# Edits to a minibinder against an Arthrobacter cupin protein

The target is the (S)-ureidoglycine aminohydrolase cupin domain-containing protein from Arthrobacter.

Target sequence: MSTTTQLPAGTAVHPDSLELVHETVPAEAVASGSPTTGLYPLGSFAGVDLGVWEMTEGGMYDTEADEVFLVLSGSATVDFLARDGSVESTAELVPHTLMRLAAGTRTRWTVTRPLRKVYLTA

Starting binder: VSEAFERLARRAADMFFERYGVRGVLSAGEEEELFREALREFKALGVYDPHSMEVYLKKVYREFMRELARRRQ

Predicted starting complex, target first:
Amino acid sequence: MSTTTQLPAGTAVHPDSLELVHETVPAEAVASGSPTTGLYPLGSFAGVDLGVWEMTEGGMYDTEADEVFLVLSGSATVDFLARDGSVESTAELVPHTLMRLAAGTRTRWTVTRPLRKVYLTA
Amino acid sequence: VSEAFERLARRAADMFFERYGVRGVLSAGEEEELFREALREFKALGVYDPHSMEVYLKKVYREFMRELARRRQ
Repeated sequence: MSTTTQLPAGTAVHPDSLELVHETVPAEAVASGSPTTGLYPLGSFAGVDLGVWEMTEGGMYDTEADEVFLVLSGSATVDFLARDGSVESTAELVPHTLMRLAAGTRTRWTVTRPLRKVYLTA
Repeated sequence: VSEAFERLARRAADMFFERYGVRGVLSAGEEEELFREALREFKALGVYDPHSMEVYLKKVYREFMRELARRRQ
């Protein structure tokens, strides 16, 4: 990953207006459709990495890192999966949703309108 | 839950250290092999999104570098 500090002190970035380069979700991770994800790293401060992430319409499985995120736009649900694959709980993601993801959490994302979030990862 | 996953990242760093780290310095080729092996391990654990994968790879690298510094004491 080619990461430089993209958020210097005193300089504003507008995460909604960033153009993210997308990659296709790997076949083994696709839950539905043909989603893509994009990532725009903004560097680190105080040992915490931050950036902007986006996922297009579709479904994706993942195992999460320890993260706090704020949804900027879009709509989605996140299913939190038990070890046997059953859904333990579901959260609805809309603009202004703030959420913590614990490292190792198994998830299934279902995006209905391209979802963009600012993330903070330790 | 997060402690369990951090232990997996530390275990992966320990495995890489056993293979590559006794010299205290990795060549570019060895570093690339380290990341490739970590990638395979985390994919087997269901880490699929590139963002999630990068986070875990950085943790492995940080743990490996920390261990190198410790052993050079």

All structures and binding effects here are computed rather than measured, and they may be mistaken.

## Trial 1: Glu54Trp

Glu54Trp reduces predicted binding relative to the start, which remains the parent sequence. The glutamate, in binder helix 3, only grazes target Leu39. With tryptophan the binder cannot be placed reliably, so the contacts leave the loss unexplained.

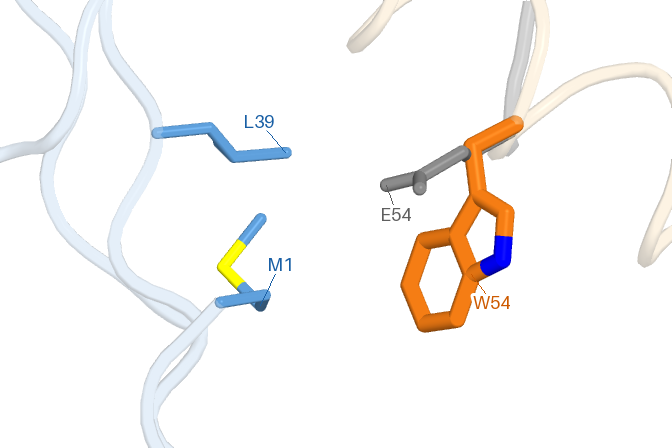
Glu54Trp, with the old side chain gray, the new one orange, and target Met1 and Leu39 blue. Dashes in these pictures mark polar contacts in a single prediction; the text counts only contacts that most of the models share.

## Trial 2: Tyr48His + Asp49Ser

Tyr48His + Asp49Ser improves predicted binding and becomes the parent sequence. Both edits lie in the loop before binder helix 3. Tyr48 rests against target Glu28, Ala29 and Tyr61, whereas His48 rests against Ala29 and Asp62, keeping a backbone hydrogen bond to the latter.

Binder Asp49 contacts target Thr37, Trp53 and Met60, but holds its negative charge near target Asp62. Serine gives up those contacts and hydrogen-bonds to Asp62, while binder Ser52 stops doing so. Relief of repulsion plausibly contributes, though neither edit is tested alone.

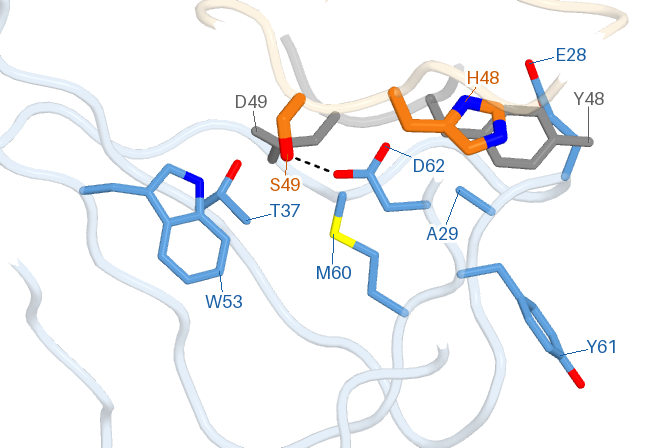
Tyr48His + Asp49Ser among target Glu28, Ala29, Trp53, Tyr61 and Asp62.

## Trial 3: His48Glu

His48Glu is expected to hurt greatly and is dropped. Histidine lies against target Ala29 and Asp62, while the variant has no dependable placement. A carboxylate here would probably be repelled by Asp62.

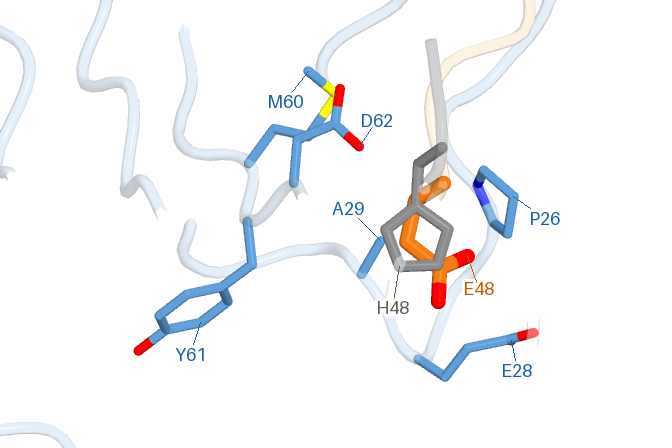
His48Glu beside target Glu28, Ala29, Tyr61 and Asp62.

## Trial 4: Ser49Leu + Lys58Met

Ser49Leu + Lys58Met scores far below the parent sequence. Binder Ser49 hydrogen-bonds to target Asp62, and Lys58 in helix 3 forms a salt bridge with target Asp49. Neither hydrophobic side chain could supply such bonds, but the variant's position is uncertain and the blame cannot be divided.

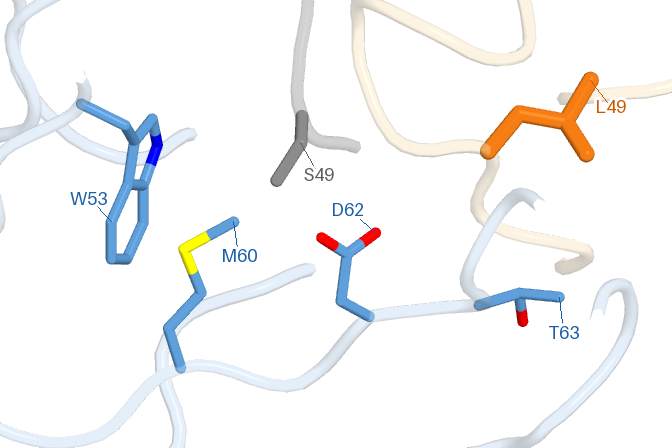
Ser49Leu, overlaid on the earlier pose, with target Trp53, Met60, Asp62 and Thr63.

## Trial 5: Ala13Leu

With Ala13Leu, the design is predicted to bind much more tightly, and it becomes the parent sequence. Neither residue at this helix 1 position touches the target consistently, yet the binder shifts. Its Ser2 gains hydrogen bonds to target Glu28, and its Ala4 meets target Pro26. In exchange, His48 packing and the Ser49 backbone bond to target Asp62 disappear, as does the Lys58 salt bridge. Leucine may alter the binder's internal packing and so reposition helix 1.

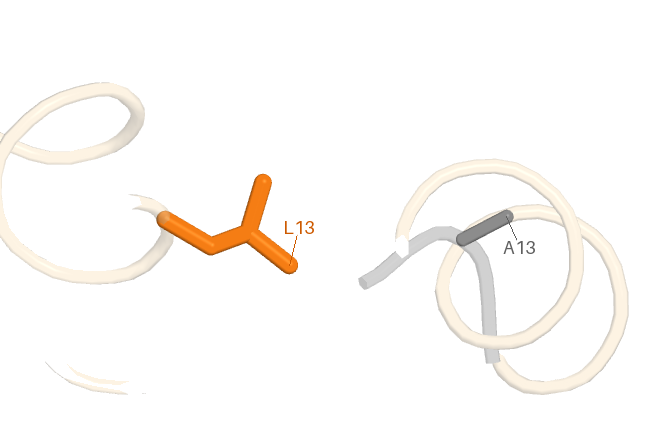
Ala13Leu, with the old binder overlaid on the new pose and no target residue near enough to draw.

## Trial 6: His51Tyr + Ser52Phe

His51Tyr + Ser52Phe makes a far poorer predicted binder, with no reliable bound arrangement. In helix 3, His51 nestles among target Leu39, Trp53 and Tyr119 and hydrogen-bonds to Glu67, while binder Ser52 only brushes the surface. Two larger side chains may overcrowd this site, although either could be responsible.

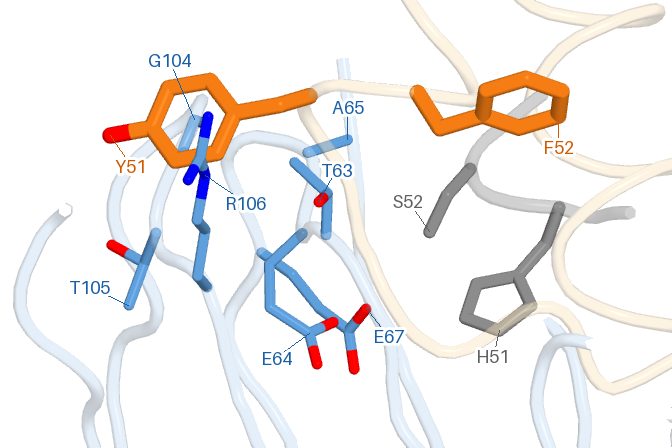
His51Tyr + Ser52Phe, overlaid on the earlier pose, with target Thr63, Glu64, Ala65 and Glu67.

## Trial 7: His48Glu

His48Glu, now in the Leu13 background, again sharply reduces predicted binding. Here histidine touches target Ala29 and hydrogen-bonds to the Tyr61 backbone and, through its own backbone, to Asp62. The variant cannot be placed with confidence, and repulsion from target Asp62 remains a likely cause.

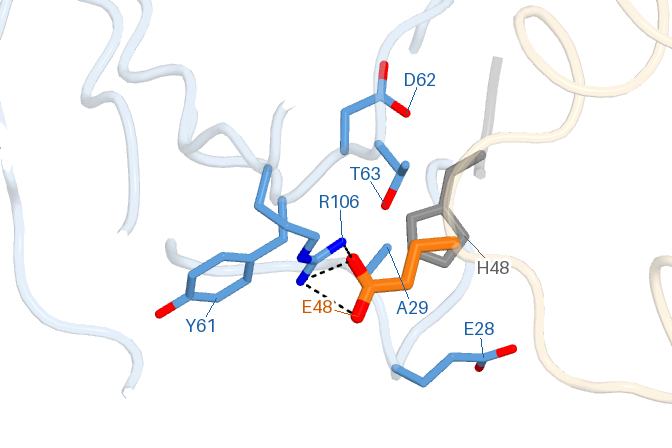
His48Glu near target Ala29, Tyr61, Asp62 and Thr63.

## Trial 8: Ser2Met

Ser2Met is expected to hurt. At the binder's N-terminus, serine hydrogen-bonds to target Glu28 through both backbone and side chain. Methionine has no hydroxyl and hardly reaches Glu28. Binder Glu18 also loses its bond to target Ser2, and new packing of binder Val1 on target Ala27 apparently fails to compensate.

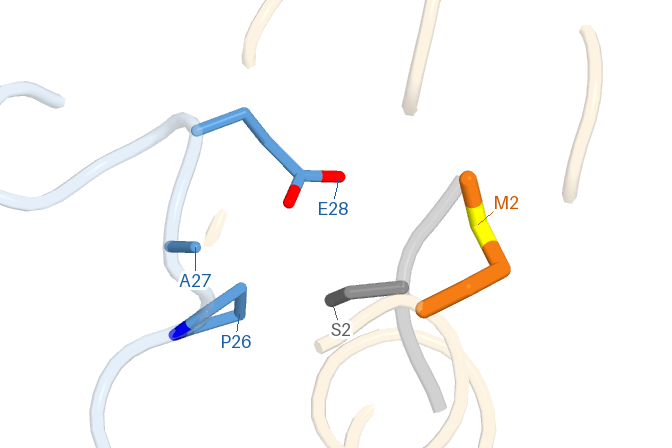
Ser2Met beside target Pro26, Ala27 and Glu28.

## Trial 9: Ser49Val + Glu54Gln

The Ser49Val + Glu54Gln variant is predicted to bind far more weakly, and its placement is unresolved. Glutamine would remove a negative charge near target Asp49, which looks sensible, but valine cannot reproduce serine's hydrogen bond to target Asp62. That loss may dominate, although the pair leaves each edit's effect unknown.

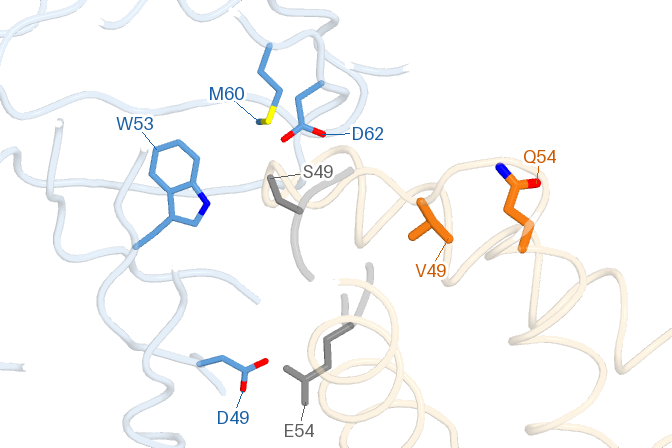
Ser49Val + Glu54Gln, overlaid on the earlier pose, with target Asp49, Trp53, Met60 and Asp62.

## Trial 10: Glu18Tyr

Glu18Tyr leaves predicted binding essentially unchanged, so the parent sequence stays. From helix 1, glutamate hydrogen-bonds to target Ser2 and the Thr3 backbone. Tyrosine instead lies against target Thr4 and bonds to its backbone, seemingly an even trade.

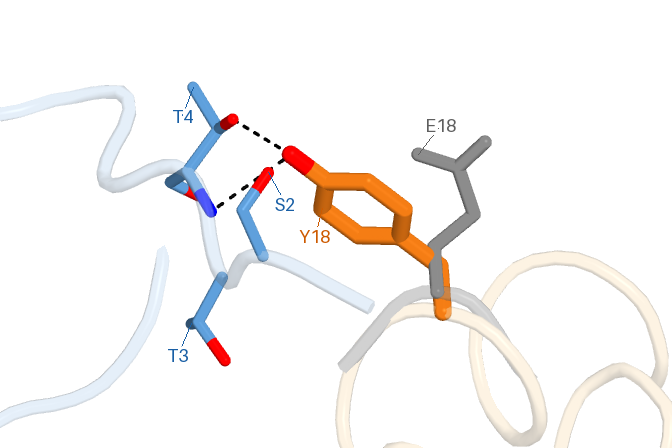
Glu18Tyr alongside target Ser2, Thr3 and Thr4.

## Trial 11: Val55Ile

Val55Ile scores below the parent sequence. Both side chains reach from helix 3 to target Ala65, Thr121 and Ala122. Elsewhere, binder Arg7 loses its salt bridge to target Glu23, and binder Glu18 its bond to target Ser2. The extra carbon may nudge the binder away from an already snug fit.

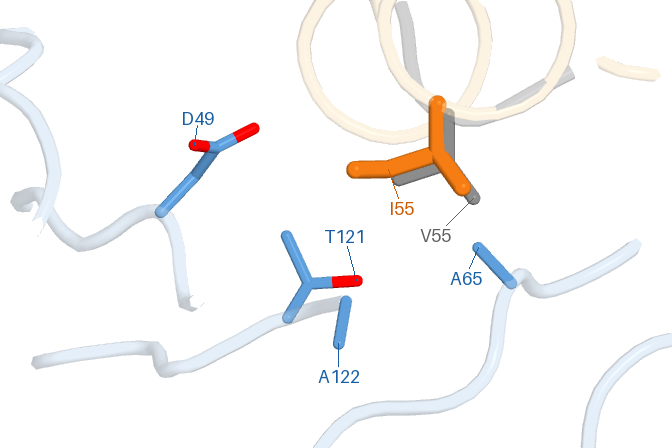
Val55Ile with target Asp49, Ala65, Thr121 and Ala122.

## Trial 12: Glu18Lys

After Glu18Lys, predicted binding is about the same, and the edit is not kept. Lysine abandons glutamate's contacts with target Ser2 and Thr3 and finds no lasting replacement. Those bonds to the target's N-terminus probably contribute little.

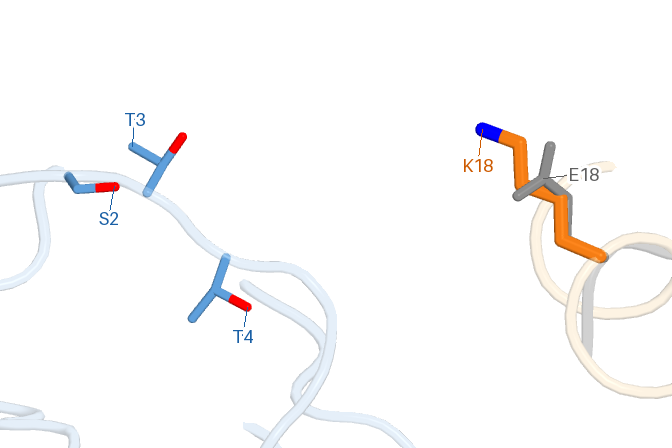
Glu18Lys alongside target Ser2, Thr3 and Thr4.

## Trial 13: Ser2Lys + Arg19Leu

Ser2Lys + Arg19Leu gives a poorer predicted binder. Despite its complementary charge, lysine does not maintain serine's contact with target Glu28. In helix 1, Arg19 hydrogen-bonds to target Ser44 and pairs with target Asp49, whereas leucine merely leans on Gly43. Binder Lys58 regains its salt bridge to target Asp49, but binder Val47 leaves target Thr63. Lost polar bonds at either edited site could explain the decline.

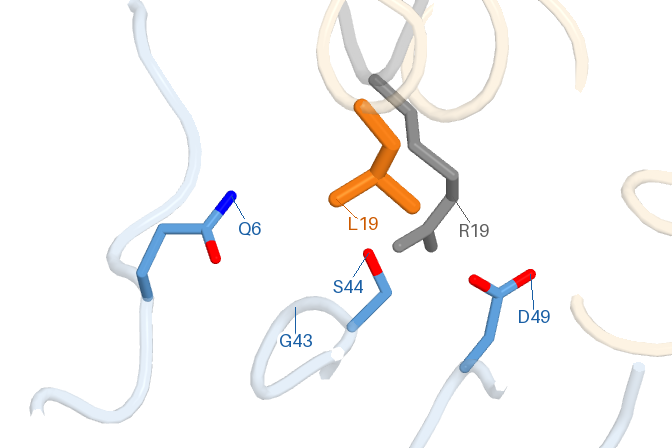
Arg19Leu with target Gln6, Gly43, Ser44 and Asp49.

## Trial 14: Arg11Lys

Arg11Lys scores about level with the parent sequence, which is retained. This helix 1 arginine lies against target Leu39 and hydrogen-bonds to its backbone, while lysine only skims target Glu23. The arginine's contacts appear dispensable.

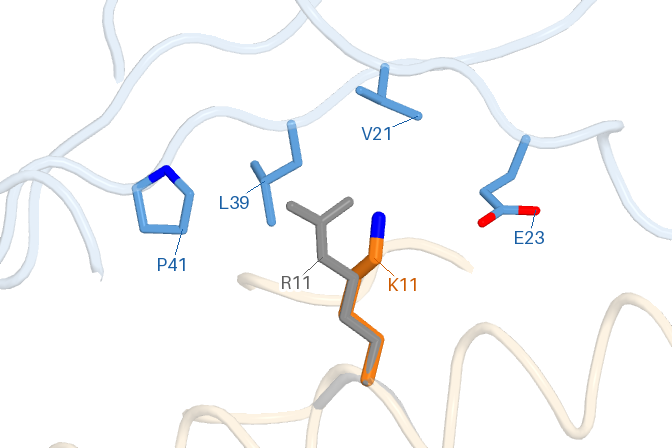
Arg11Lys near target Val21, Glu23, Leu39 and Pro41.

## Trial 15: Tyr20His + Ser52Val

Tyr20His + Ser52Val greatly reduces predicted binding. Position 20 in helix 1 has no persistent target contact either way, while Val52 turns serine's glancing contact into packing on target Ala65. The binder shifts, gaining contacts around helix 3 but losing those of its Ser2 and Ala4 with target Glu28 and Pro26. Either added bulk at 52 or altered internal packing at 20 might drive the movement.

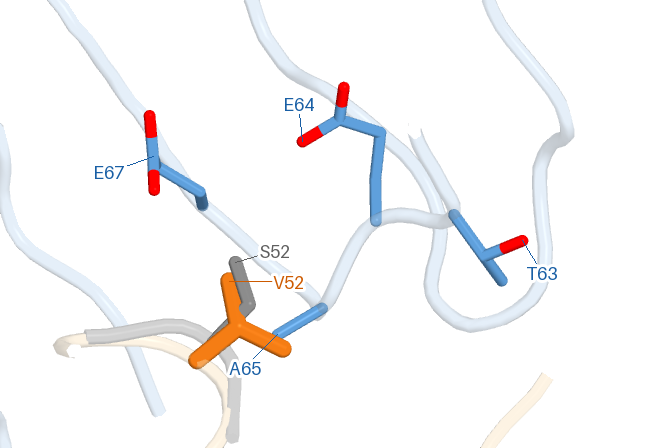
Ser52Val facing target Thr63, Glu64, Ala65 and Glu67.

## Trial 16: Phe5Met + Ser49Gly

Phe5Met + Ser49Gly is expected to hurt substantially. Phe5 in helix 1 covers target Pro26 and Glu28, while methionine reaches only Pro26. Glycine replaces serine's side-chain bond to target Asp62 with a backbone bond and may loosen the loop. Binder Arg11 and Val55 also lose packing on target Leu39 and Ala122, respectively. The two edits' shares cannot be separated.

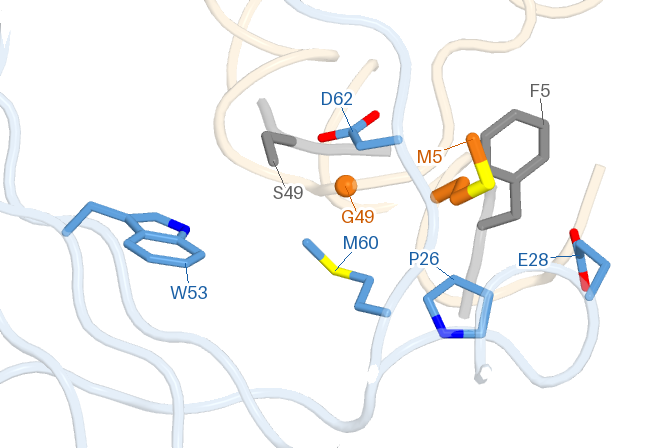
Phe5Met + Ser49Gly with target Pro26, Glu28, Trp53, Met60 and Asp62.

## Trial 17: His48Trp

His48Trp leaves predicted binding roughly unchanged and is not carried forward. Tryptophan loses histidine's hydrogen bond to the target Tyr61 backbone but spreads across target Pro26, Glu28, Ala29 and Asp62. Broader packing may offset the missing bond.

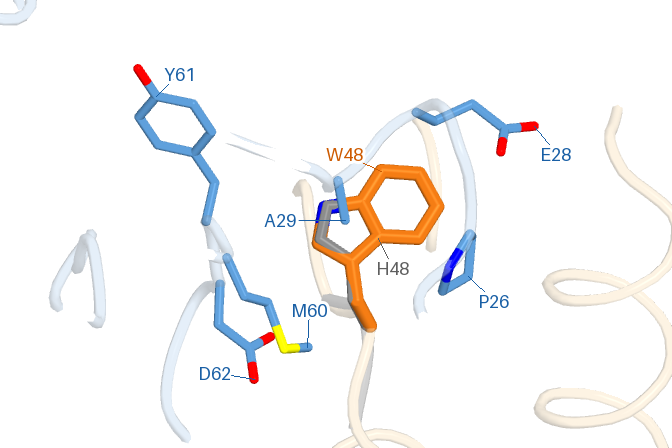
His48Trp among target Pro26, Glu28, Ala29, Tyr61 and Asp62.

## Trial 18: Val47His + Tyr56Phe

With Val47His + Tyr56Phe, the design is predicted to bind much more weakly and has no trustworthy placement. In the parent sequence, loop residue Val47 rests on target Thr63, and Tyr56 in helix 3 hydrogen-bonds to the backbones of target Glu64 and Gly104. Phenylalanine lacks the necessary hydroxyl and histidine may fit poorly, so either edit could matter.

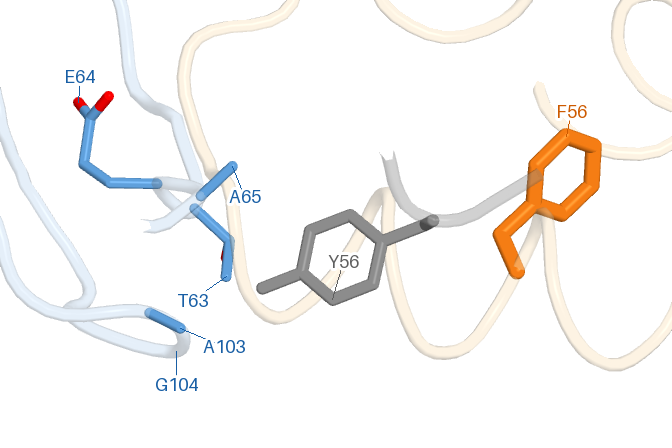
Tyr56Phe, overlaid on the earlier pose, with target Glu64, Ala65 and Gly104.

## The resulting design and what the target wants

The best design comes from trial 5 and carries Ala13Leu + Tyr48His + Asp49Ser. It is a far better predicted binder than the start, with a confidently modelled interface.

Final binder: VSEAFERLARRALDMFFERYGVRGVLSAGEEEELFREALREFKALGVHSPHSMEVYLKKVYREFMRELARRRQ

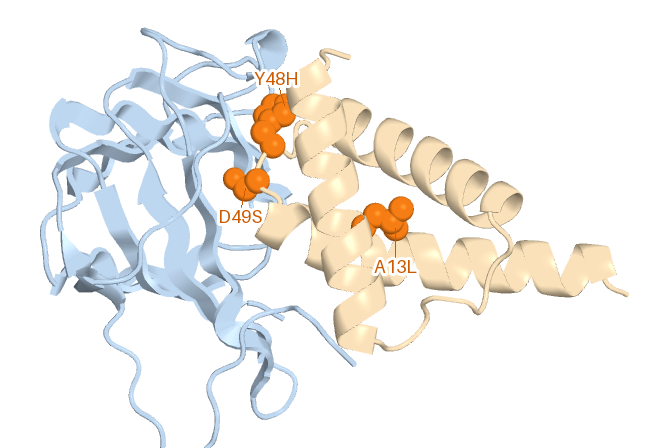
The final complex, with the target pale blue, the binder pale orange and side chains that differ from the start as orange spheres.

The predictions favor a binder whose loop at positions 46 to 49 hydrogen-bonds along target Tyr61, Asp62 and Thr63 without bringing negative charge. Position 48 accepts histidine or tryptophan but not glutamate. Serine is the best-supported choice at 49, though every substitution there accompanies another edit.

In helix 3, they favor valine over isoleucine at 55. Paired edits also suggest keeping His51 against target Trp53, Tyr119 and Glu67, a small residue at 52, and the Tyr56 hydroxyl. Added bulk along this face, including tryptophan at 54, is best avoided.

Toward the binder's N-terminus, the predictions favor leucine at 13, apparently acting indirectly, and a serine at 2 that hydrogen-bonds to target Glu28. Less certainly, they support Phe5 over target Pro26 and Arg19 paired with target Asp49. Binder positions 11 and 18 tolerate the edits tried despite their modelled contacts.